Researcher: The target is the DNA polymerase beta domain-containing protein from Thermaceae, perhaps one domain of it. The site poses a mixed problem: greasy and aromatic side chains (Phe49, Tyr52, Ile53) sit among lysines (Lys56, Lys66, Lys73, Lys74), with an acid, Glu50, in their midst and backbone polar groups that want partners. A binder must cover the grease without stranding the charges.
Target sequence: MLAILEEPLPGLAQQYGIKSLYLFGSTARDEASPDSDVDFLVRLAQPTFERYIGLKHALEDLLGCKVDLVSAKKVPAELRAHLEADALRLI
The starting binder is an 89-residue helical minibinder.
Starting binder sequence: SDVARMLARLEEAVEGGIGYEEAYDAIEELRNSGIQDANLKNVMKNFFLALAARSEERVRDVLNYMEYADEEKYADLIRIAKEAVRRLQ

Co-folded model of the target and the binder:
């Protein structure tokens, strides 16, 4: 999963304004089923719906599964440390 | 006026099914400019109704974006979007 993202990520970051990107949840623990959603914690520099949905679809096309983009700003402080400890930082 | 022209372009985009992502962002841009226009509210309702009739998934994507970006700032749009989905039940 991570190898498939390595080459595209710099281009995606520039195109969609990604400030940070983490993979978390069952996929980050290598426990996902083939039909599981893949969860990313993401911060976009200048979010618009076009950028948000474009990034979601680009990641879905690369991974072949549904993707959820979650705001790092919305994670409660007590949960953030646990997520970042288990999450894989990609950008 | 520029507002009337933009509203007409938004209605055309919604009816033609092209660039719904751009249509949403244009609605948001108009709302953020401080325009308190009843026609803008009608455009927002019609946008979400048209979108819900074509793809419930796309409405969820817009809802997820609004919650991602700033749930408090977009509370009115979130309410309108949820109403549109409910009415098509």
């Amino acid at each position: 999963m991570l190898a498939i993202l390595e080459e595209p990520l710099p281009g995606l970051a520039q195109q969609y304004g990604i400030k940070s990107l983490y993979l978390f949840g069952s996929t980050a623990r290598d426990e996902a089923s083939p039909d599981s959603d893949v969860d990313f914690l993401v911060r976009l520099a200048q979010p618009t719906f076009e950028r948000y949905i474009g990034l979601k679809h680009a990641l879905e096309d690369l991974l072949g599964c549904k993707v959820d983009l979650v705001s790092a700003k919305k994670v409660p402080a007590e949960l953030r440390a646990h997520l970042e400890a288990d999450a894989l930082r990609l950008i | 006026s520029d507002v009337a022209r933009m509203l007409a372009r938004l209605e055309e985009a919604v009816e033609g099914g092209i660039g719904y992502e751009e249509a949403y962002d244009a609605i948001e841009e108009l709302r953020n400019s401080g325009i308190q226009d009843a026609n803008l509210k009608n455009v927002m309702k019609n946008f979400f109704l048209a979108l819900a009739a074509r793809s419930e998934e796309r409405v969820r994507d817009v809802l997820n974006y609004m919650e991602y970006a700033d749930e408090e700032k977009y509370a009115d749009l979130i309410r309108i979007a949820k109403e549109a989905v409910r009415r098509l039940q």

Modeller: Its second and fourth helices make the modelled contacts. Helix 2 lays Tyr20, Glu21, Tyr24 and Asp25 around the target's Phe49; helix 4 brings Glu57, Asp61, Val62, Tyr65 and Tyr68. Structures and verdicts alike are computed, not measured: calculation alone says whether an edit helps, harms or leaves binding as it was.

Researcher: Take the mutant p.Glu28Gln with p.Asp61Asn. Binder Glu28, on helix 2, has no steady target contact. Binder Asp61, on helix 4, packs against the target's Phe49 and Ile53 and forms a salt bridge with its Lys56. What happens when both acids become neutral amides?

Modeller: The calculation strongly disfavors the pair, so the starting design stays the best design so far. The model finds no placement it can trust, which leaves no new contacts to read. Losing the charge opposite Lys56 may contribute, but two edits came together.

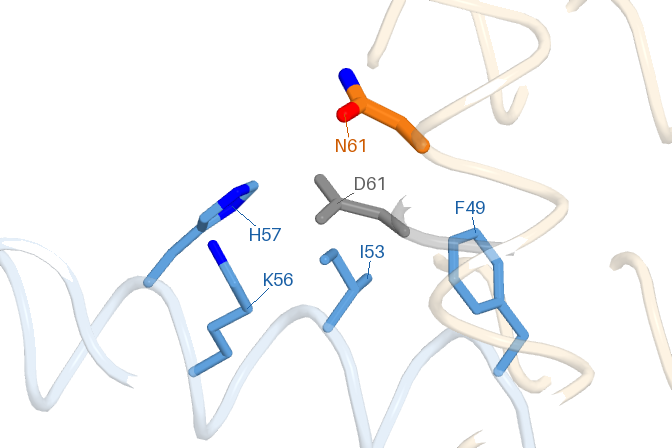
Close-up of p.Asp61Asn laid onto the earlier design's pose, old side chain gray, new one orange, and target Phe49, Ile53, Lys56 and His57 blue. The close-ups each come from a single predicted structure, whose polar contacts are dashed; the discussion ignores those that don't recur across predictions.

Researcher: Then p.Asp61Asn alone, on the same starting design, separates them. The same salt bridge to Lys56 and the same packing are at stake.

Modeller: Predicted binding is greatly reduced, and the best design so far is unchanged. Again no reliable pose emerges. This edit is therefore enough to cause the loss by itself here, plausibly because asparagine keeps a similar size but has no negative charge to offer the lysine.

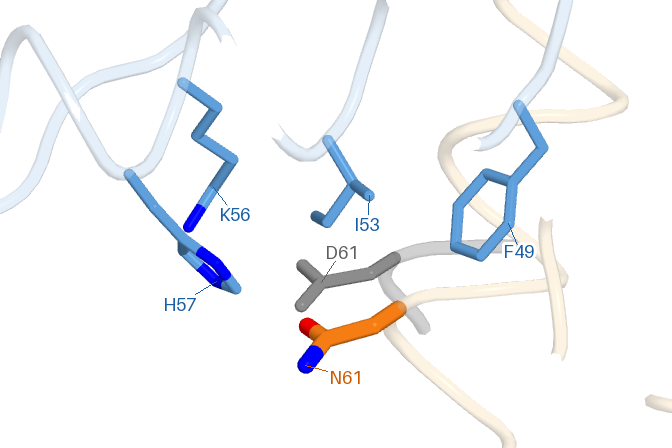
Close-up of the single edit p.Asp61Asn laid onto the earlier design's pose, with target Phe49, Ile53, Lys56 and His57.

Researcher: Now helix 2. In the mutant p.Tyr24Asp, an aromatic ring that packs on the target's Phe49 gives way to a small acid. How does the starting design take it?

Modeller: The modelled interface improves greatly, so p.Tyr24Asp is carried forward. Asp24 itself has no steady contact, and Tyr20 and Glu21 also let go of Phe49. Helix 3 takes their place: binder Asn39 packs on Thr48 and its side chain hydrogen-bonds to the backbone of Phe49, while Val43 packs on Phe49. The gain seems to lie in this rearranged interface rather than in anything Asp24 touches.

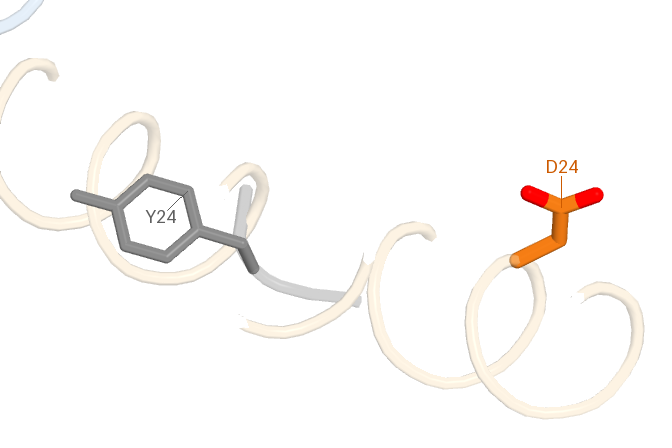
Close-up of p.Tyr24Asp, with the old binder laid onto the new pose and no target residue close enough to be drawn.

Researcher: With the interface rearranged, p.Asp61Asn deserves another look. In the best design so far, Asp61 packs on Ile53 and still pairs with Lys56.

Modeller: This time predicted binding is essentially unchanged, and the edit is not kept. Asn61 still packs on Ile53 but loses the salt bridge. The charge pair seems to matter less in this setting, though the contacts don't show why the starting design was so much more sensitive.

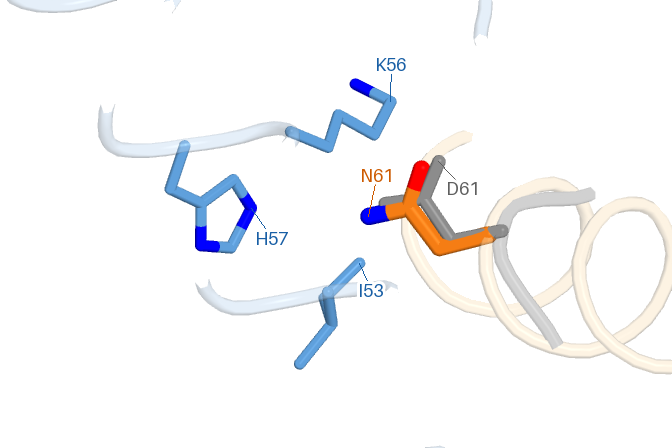
Close-up of p.Asp61Asn in the Asp24 design, with target Ile53, Lys56 and His57.

Researcher: What about p.Glu28Gln with p.Met44Phe? Glu28 is on helix 2 and Met44 on helix 3, and neither has a steady contact with the target.

Modeller: The mutant is predicted to impair binding severely, and the best design so far stands. No dependable pose remains. The contacts offer no explanation, and nothing separates the lost charge at 28 from the new aromatic ring at 44.

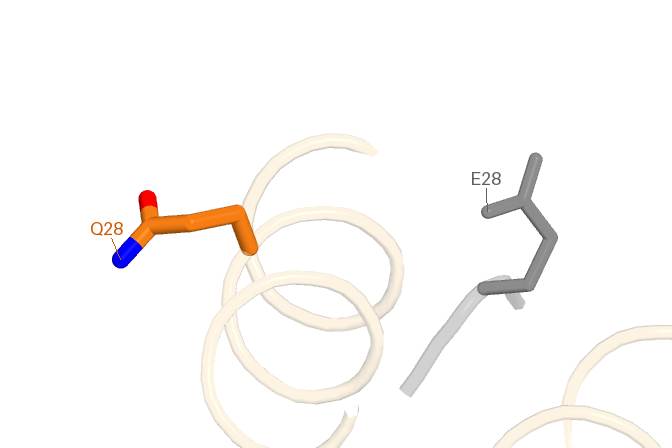
Close-up of p.Glu28Gln laid onto the earlier design's pose, with no target residue close enough to be drawn.

Researcher: Next, p.Tyr20Glu on helix 2 with p.Glu83Arg on helix 5. Tyr20 no longer reaches Phe49 in the best design so far, and Glu83 has no steady target contact either.

Modeller: The calculation favors this mutant, by a clear margin though a smaller one than p.Tyr24Asp gave. Both edits are carried forward. Neither Glu20 nor Arg83 gains a steady contact, so the interface doesn't explain the result, and the credit can't be divided between them.

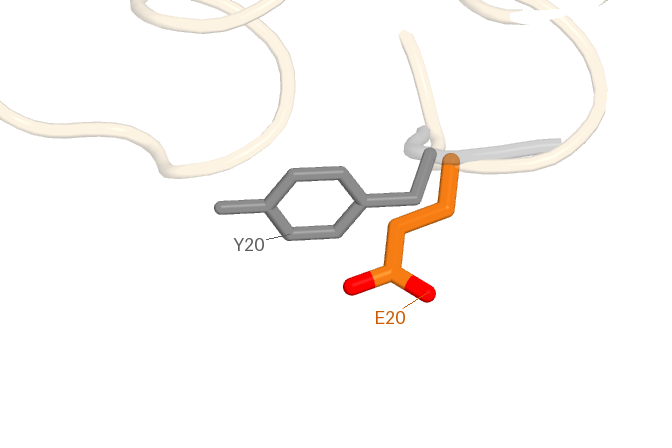
Close-up of p.Tyr20Glu, with no target residue close enough to be drawn.

Researcher: Turn to helix 4, with p.Tyr65Asp and p.Glu67Phe. Tyr65 packs on the target's Pro47, Thr48, Phe49 and Tyr52, and its side chain hydrogen-bonds to the backbone of Pro47 and Phe49. Glu67 uses its own backbone to hydrogen-bond to Lys74.

Modeller: Predicted binding falls sharply, and neither edit is kept. The model can't place this binder with confidence. A small, charged aspartate is a poor stand-in for a large aromatic ring among those neighbors, which may be part of the reason, but the change at 67 is tangled up in it.

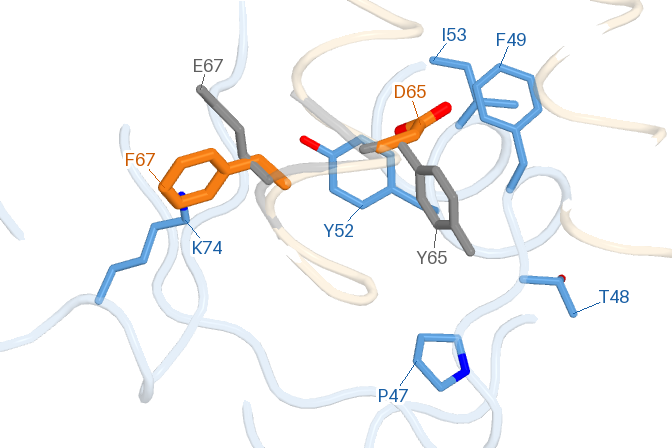
Close-up of p.Tyr65Asp and p.Glu67Phe laid onto the earlier design's pose, with target Pro47, Thr48, Phe49, Tyr52, Ile53 and Lys74.

Researcher: Consider p.Val62Phe, on helix 4, with p.Glu71Met, in a loop. Val62 packs on the target's Phe49, and Glu71 forms a salt bridge with its Lys74.

Modeller: The modelled interface deteriorates badly, so the best design so far remains. Phe62 still packs on Phe49, whereas Met71 has no steady contact. An uncharged methionine can't pair with Lys74, a likely cost, though the bulkier ring at 62 may share the blame.

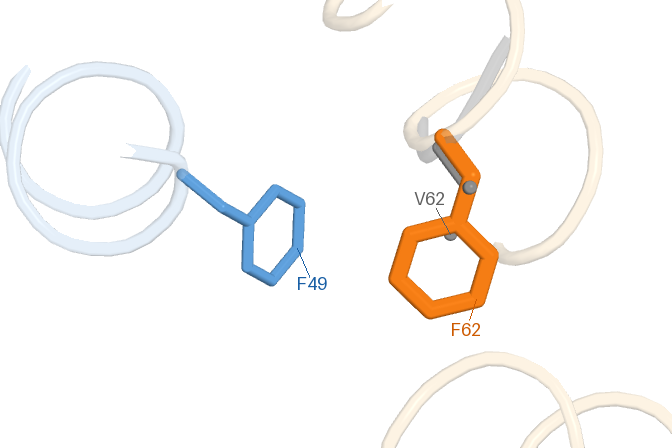
Close-up of p.Val62Phe, with target Phe49.

Researcher: On helix 3, Asn46 packs on Phe49. Does p.Asn46Gln, the same amide on a longer side chain, change anything?

Modeller: Nothing of note: predicted binding holds level, and the edit is not adopted. Gln46 packs on Phe49 as asparagine does, so the spot appears to tolerate a slightly longer polar side chain.

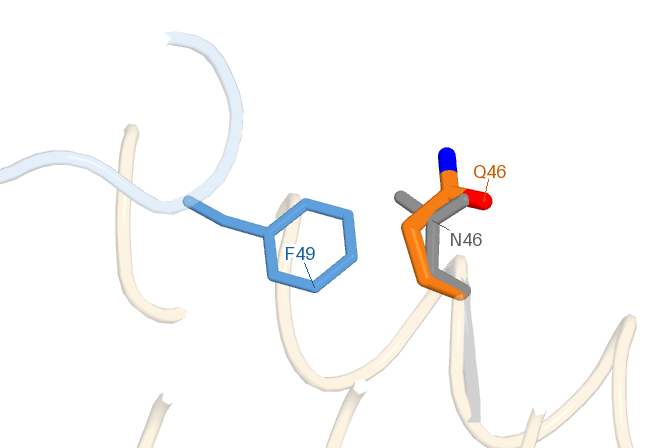
Close-up of p.Asn46Gln, with target Phe49.

Researcher: Then p.Asp61Asn with p.Tyr65Phe. Asp61 offers its packing on Ile53 and its salt bridge to Lys56; Tyr65 offers its broad packing and two hydrogen bonds to target backbone. The second edit removes only a hydroxyl.

Modeller: The pair is predicted to impair binding, plainly but not drastically, and is dropped. Phe65 keeps all of tyrosine's packing but neither hydrogen bond, and Asn61 loses its salt bridge. Binder Asn42 gains a hydrogen bond to Glu50, evidently not enough to compensate. Since p.Asp61Asn alone was neutral in the closely related earlier design, the missing hydroxyl is the likelier culprit, not a proven one.

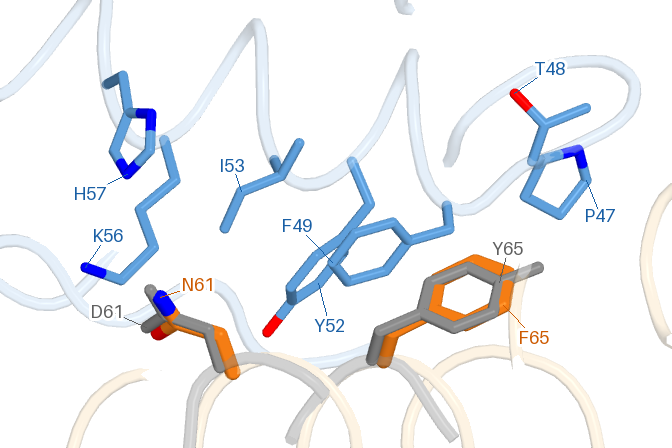
Close-up of p.Tyr65Phe and p.Asp61Asn, with target Pro47, Thr48, Phe49, Tyr52, Ile53, Lys56 and His57.

Researcher: Asn39, on helix 3, packs on Thr48 and hydrogen-bonds through its side chain to the backbone of Phe49. What does p.Asn39Thr do, with a smaller side chain that is still polar?

Modeller: The calculation disfavors it heavily, and Asn39 stays. Thr39 has no steady contact, and Tyr65 loses its hydrogen bond to Phe49's backbone. New contacts from Asn42 to Glu50 and from Asn64 to Tyr52 don't make up for this. Threonine is probably too short to do asparagine's job here.

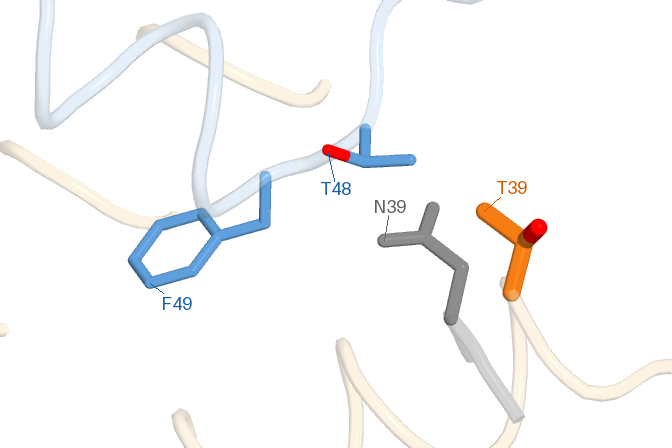
Close-up of p.Asn39Thr, with target Thr48 and Phe49.

Researcher: Back to helix 4 for p.Tyr65Val with p.Ala69Ser. Tyr65 has the contacts already described; Ala69 only grazes Pro47 and Lys73.

Modeller: Predicted binding drops steeply, and the best design so far is retained. No credible pose is left to inspect. Valine has neither the ring nor the hydroxyl of tyrosine, which probably hurts, although the serine's share is unknown.

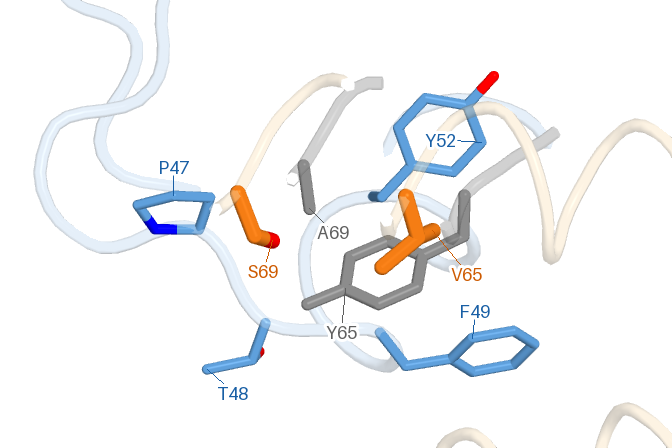
Close-up of p.Tyr65Val and p.Ala69Ser, with target Pro47, Thr48, Phe49 and Tyr52.

Researcher: And p.Met6Gln, on helix 1, where methionine has no steady contact with the target?

Modeller: Predicted binding is unaltered, and the edit is not carried forward. Gln6 makes no steady contact either, so swapping a greasy side chain for a polar one appears to matter little here.

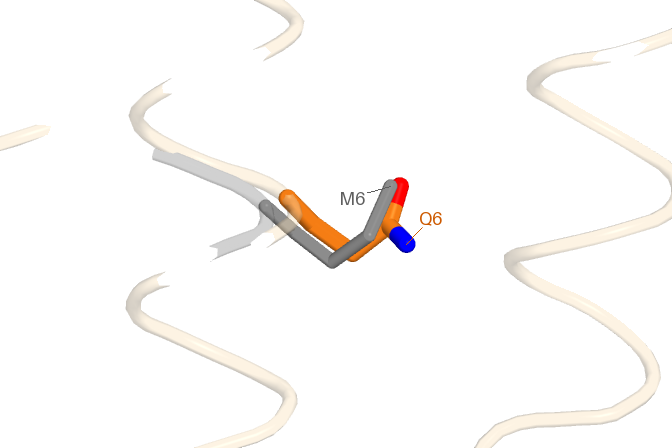
Close-up of p.Met6Gln, with no target residue close enough to be drawn.

Researcher: Two conservative edits on helix 4 come next: p.Glu57Asp, where glutamate forms a salt bridge with the target's Lys66, and p.Val62Ile, where valine packs on Phe49.

Modeller: The calculation sees no real difference, so the best design so far keeps Glu57 and Val62. Ile62 still packs on Phe49, while the shorter Asp57 only just reaches Lys66. Either that salt bridge contributes little or the isoleucine offsets its weakening; the pair can't say which.

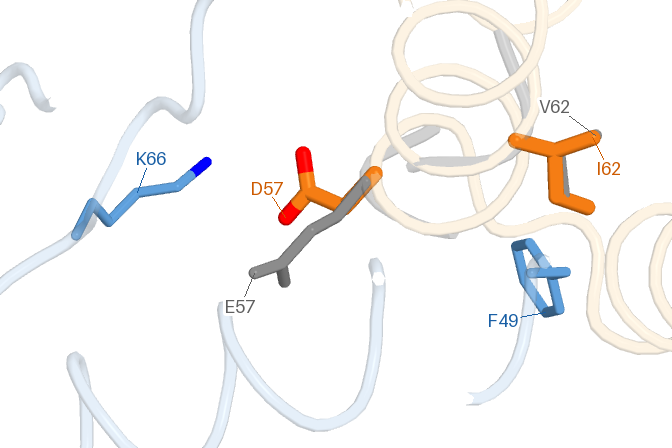
Close-up of p.Val62Ile and p.Glu57Asp, with target Phe49 and Lys66.

Researcher: Return to Asn46 and its packing on Phe49. With p.Asn46Trp, a large aromatic replaces the small amide.

Modeller: The modelled interface deteriorates, and asparagine stays. Trp46 does pack on Phe49, so contact isn't what is missing. Since glutamine was tolerated, tryptophan's much greater bulk is the probable problem.

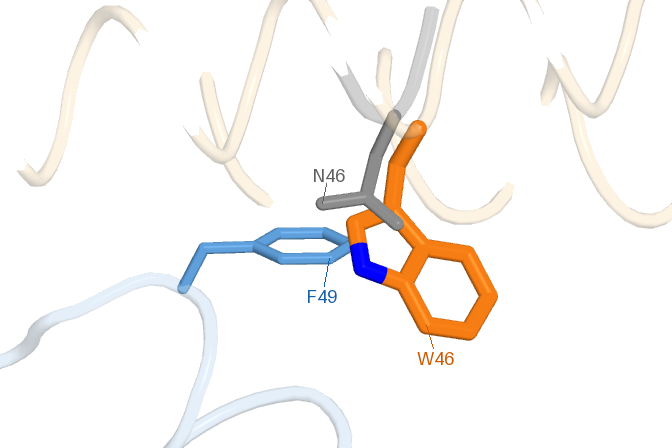
Close-up of p.Asn46Trp, with target Phe49.

Researcher: Last, p.Asn39Leu on helix 3 with p.Asn64Leu on helix 4. Asn39 holds Thr48 and the backbone of Phe49; Asn64 makes only slight contact with Tyr52.

Modeller: Predicted binding is reduced, and both edits are left out. Leu39 still packs on Thr48 and Leu64 now packs on Tyr52, but leucine can't replace Asn39's hydrogen bond, and Tyr65 loses its own to Phe49's backbone. Asn42 gains a hydrogen bond to Glu50, and Asp61 packs on Phe49. Lost polar contacts probably outweigh added grease, though the two edits aren't separated.

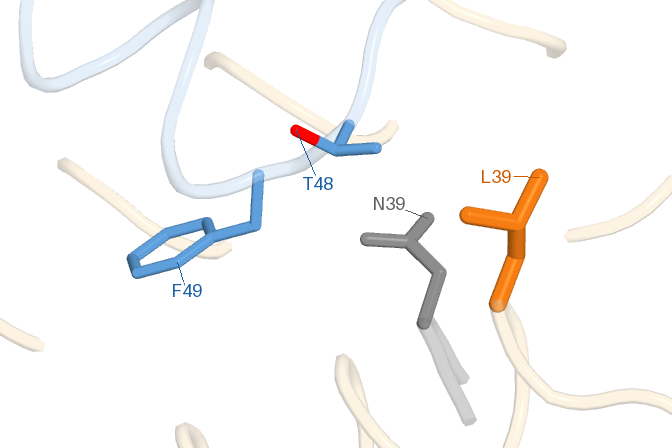
Close-up of p.Asn39Leu, with target Thr48 and Phe49.

Researcher: So which design finishes as the best?

Modeller: The one carrying p.Tyr24Asp, p.Tyr20Glu and p.Glu83Arg, predicted to be far better than the start.
Final binder sequence: SDVARMLARLEEAVEGGIGEEEADDAIEELRNSGIQDANLKNVMKNFFLALAARSEERVRDVLNYMEYADEEKYADLIRIAKRAVRRLQ

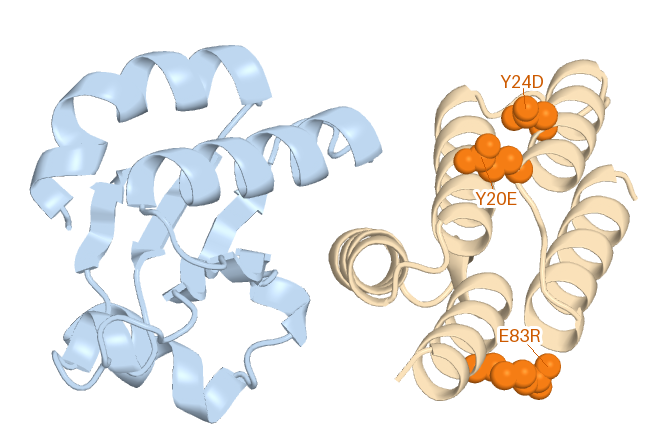
The whole final complex, target pale blue and binder pale orange, with the side chains that differ from the start as orange spheres.

Researcher: What does this target want from a binder?

Modeller: The predictions favor helices 3 and 4 carrying the interface. Position 39 wants asparagine, which packs on Thr48 and hydrogen-bonds to Phe49's backbone; both replacements tried there lose that bond and score worse, one of them alongside a second edit. Position 65 wants an aromatic ring with a hydroxyl, since every mutant lacking tyrosine there fares worse, though always with a partner edit. Around Phe49, position 46 suits a modest polar side chain and not tryptophan, while position 62 accepts isoleucine and perhaps not phenylalanine.

Researcher: And the lysines?

Modeller: Acids suit them: Asp61 faces Lys56, Glu57 faces Lys66 and Glu71 faces Lys74. Their weight varies. Asp61 is critical in the starting design but replaceable after p.Tyr24Asp, and trimming Glu57 costs nothing visible when paired with p.Val62Ile. Tyr68, never edited, packs on Tyr52 and Val70 and hydrogen-bonds to the backbone of Val42 and Leu44, so keeping it is prudent but untested. What to avoid is an aromatic at position 24, at least in the starting design, and adding grease or bulk where a small polar side chain already fits.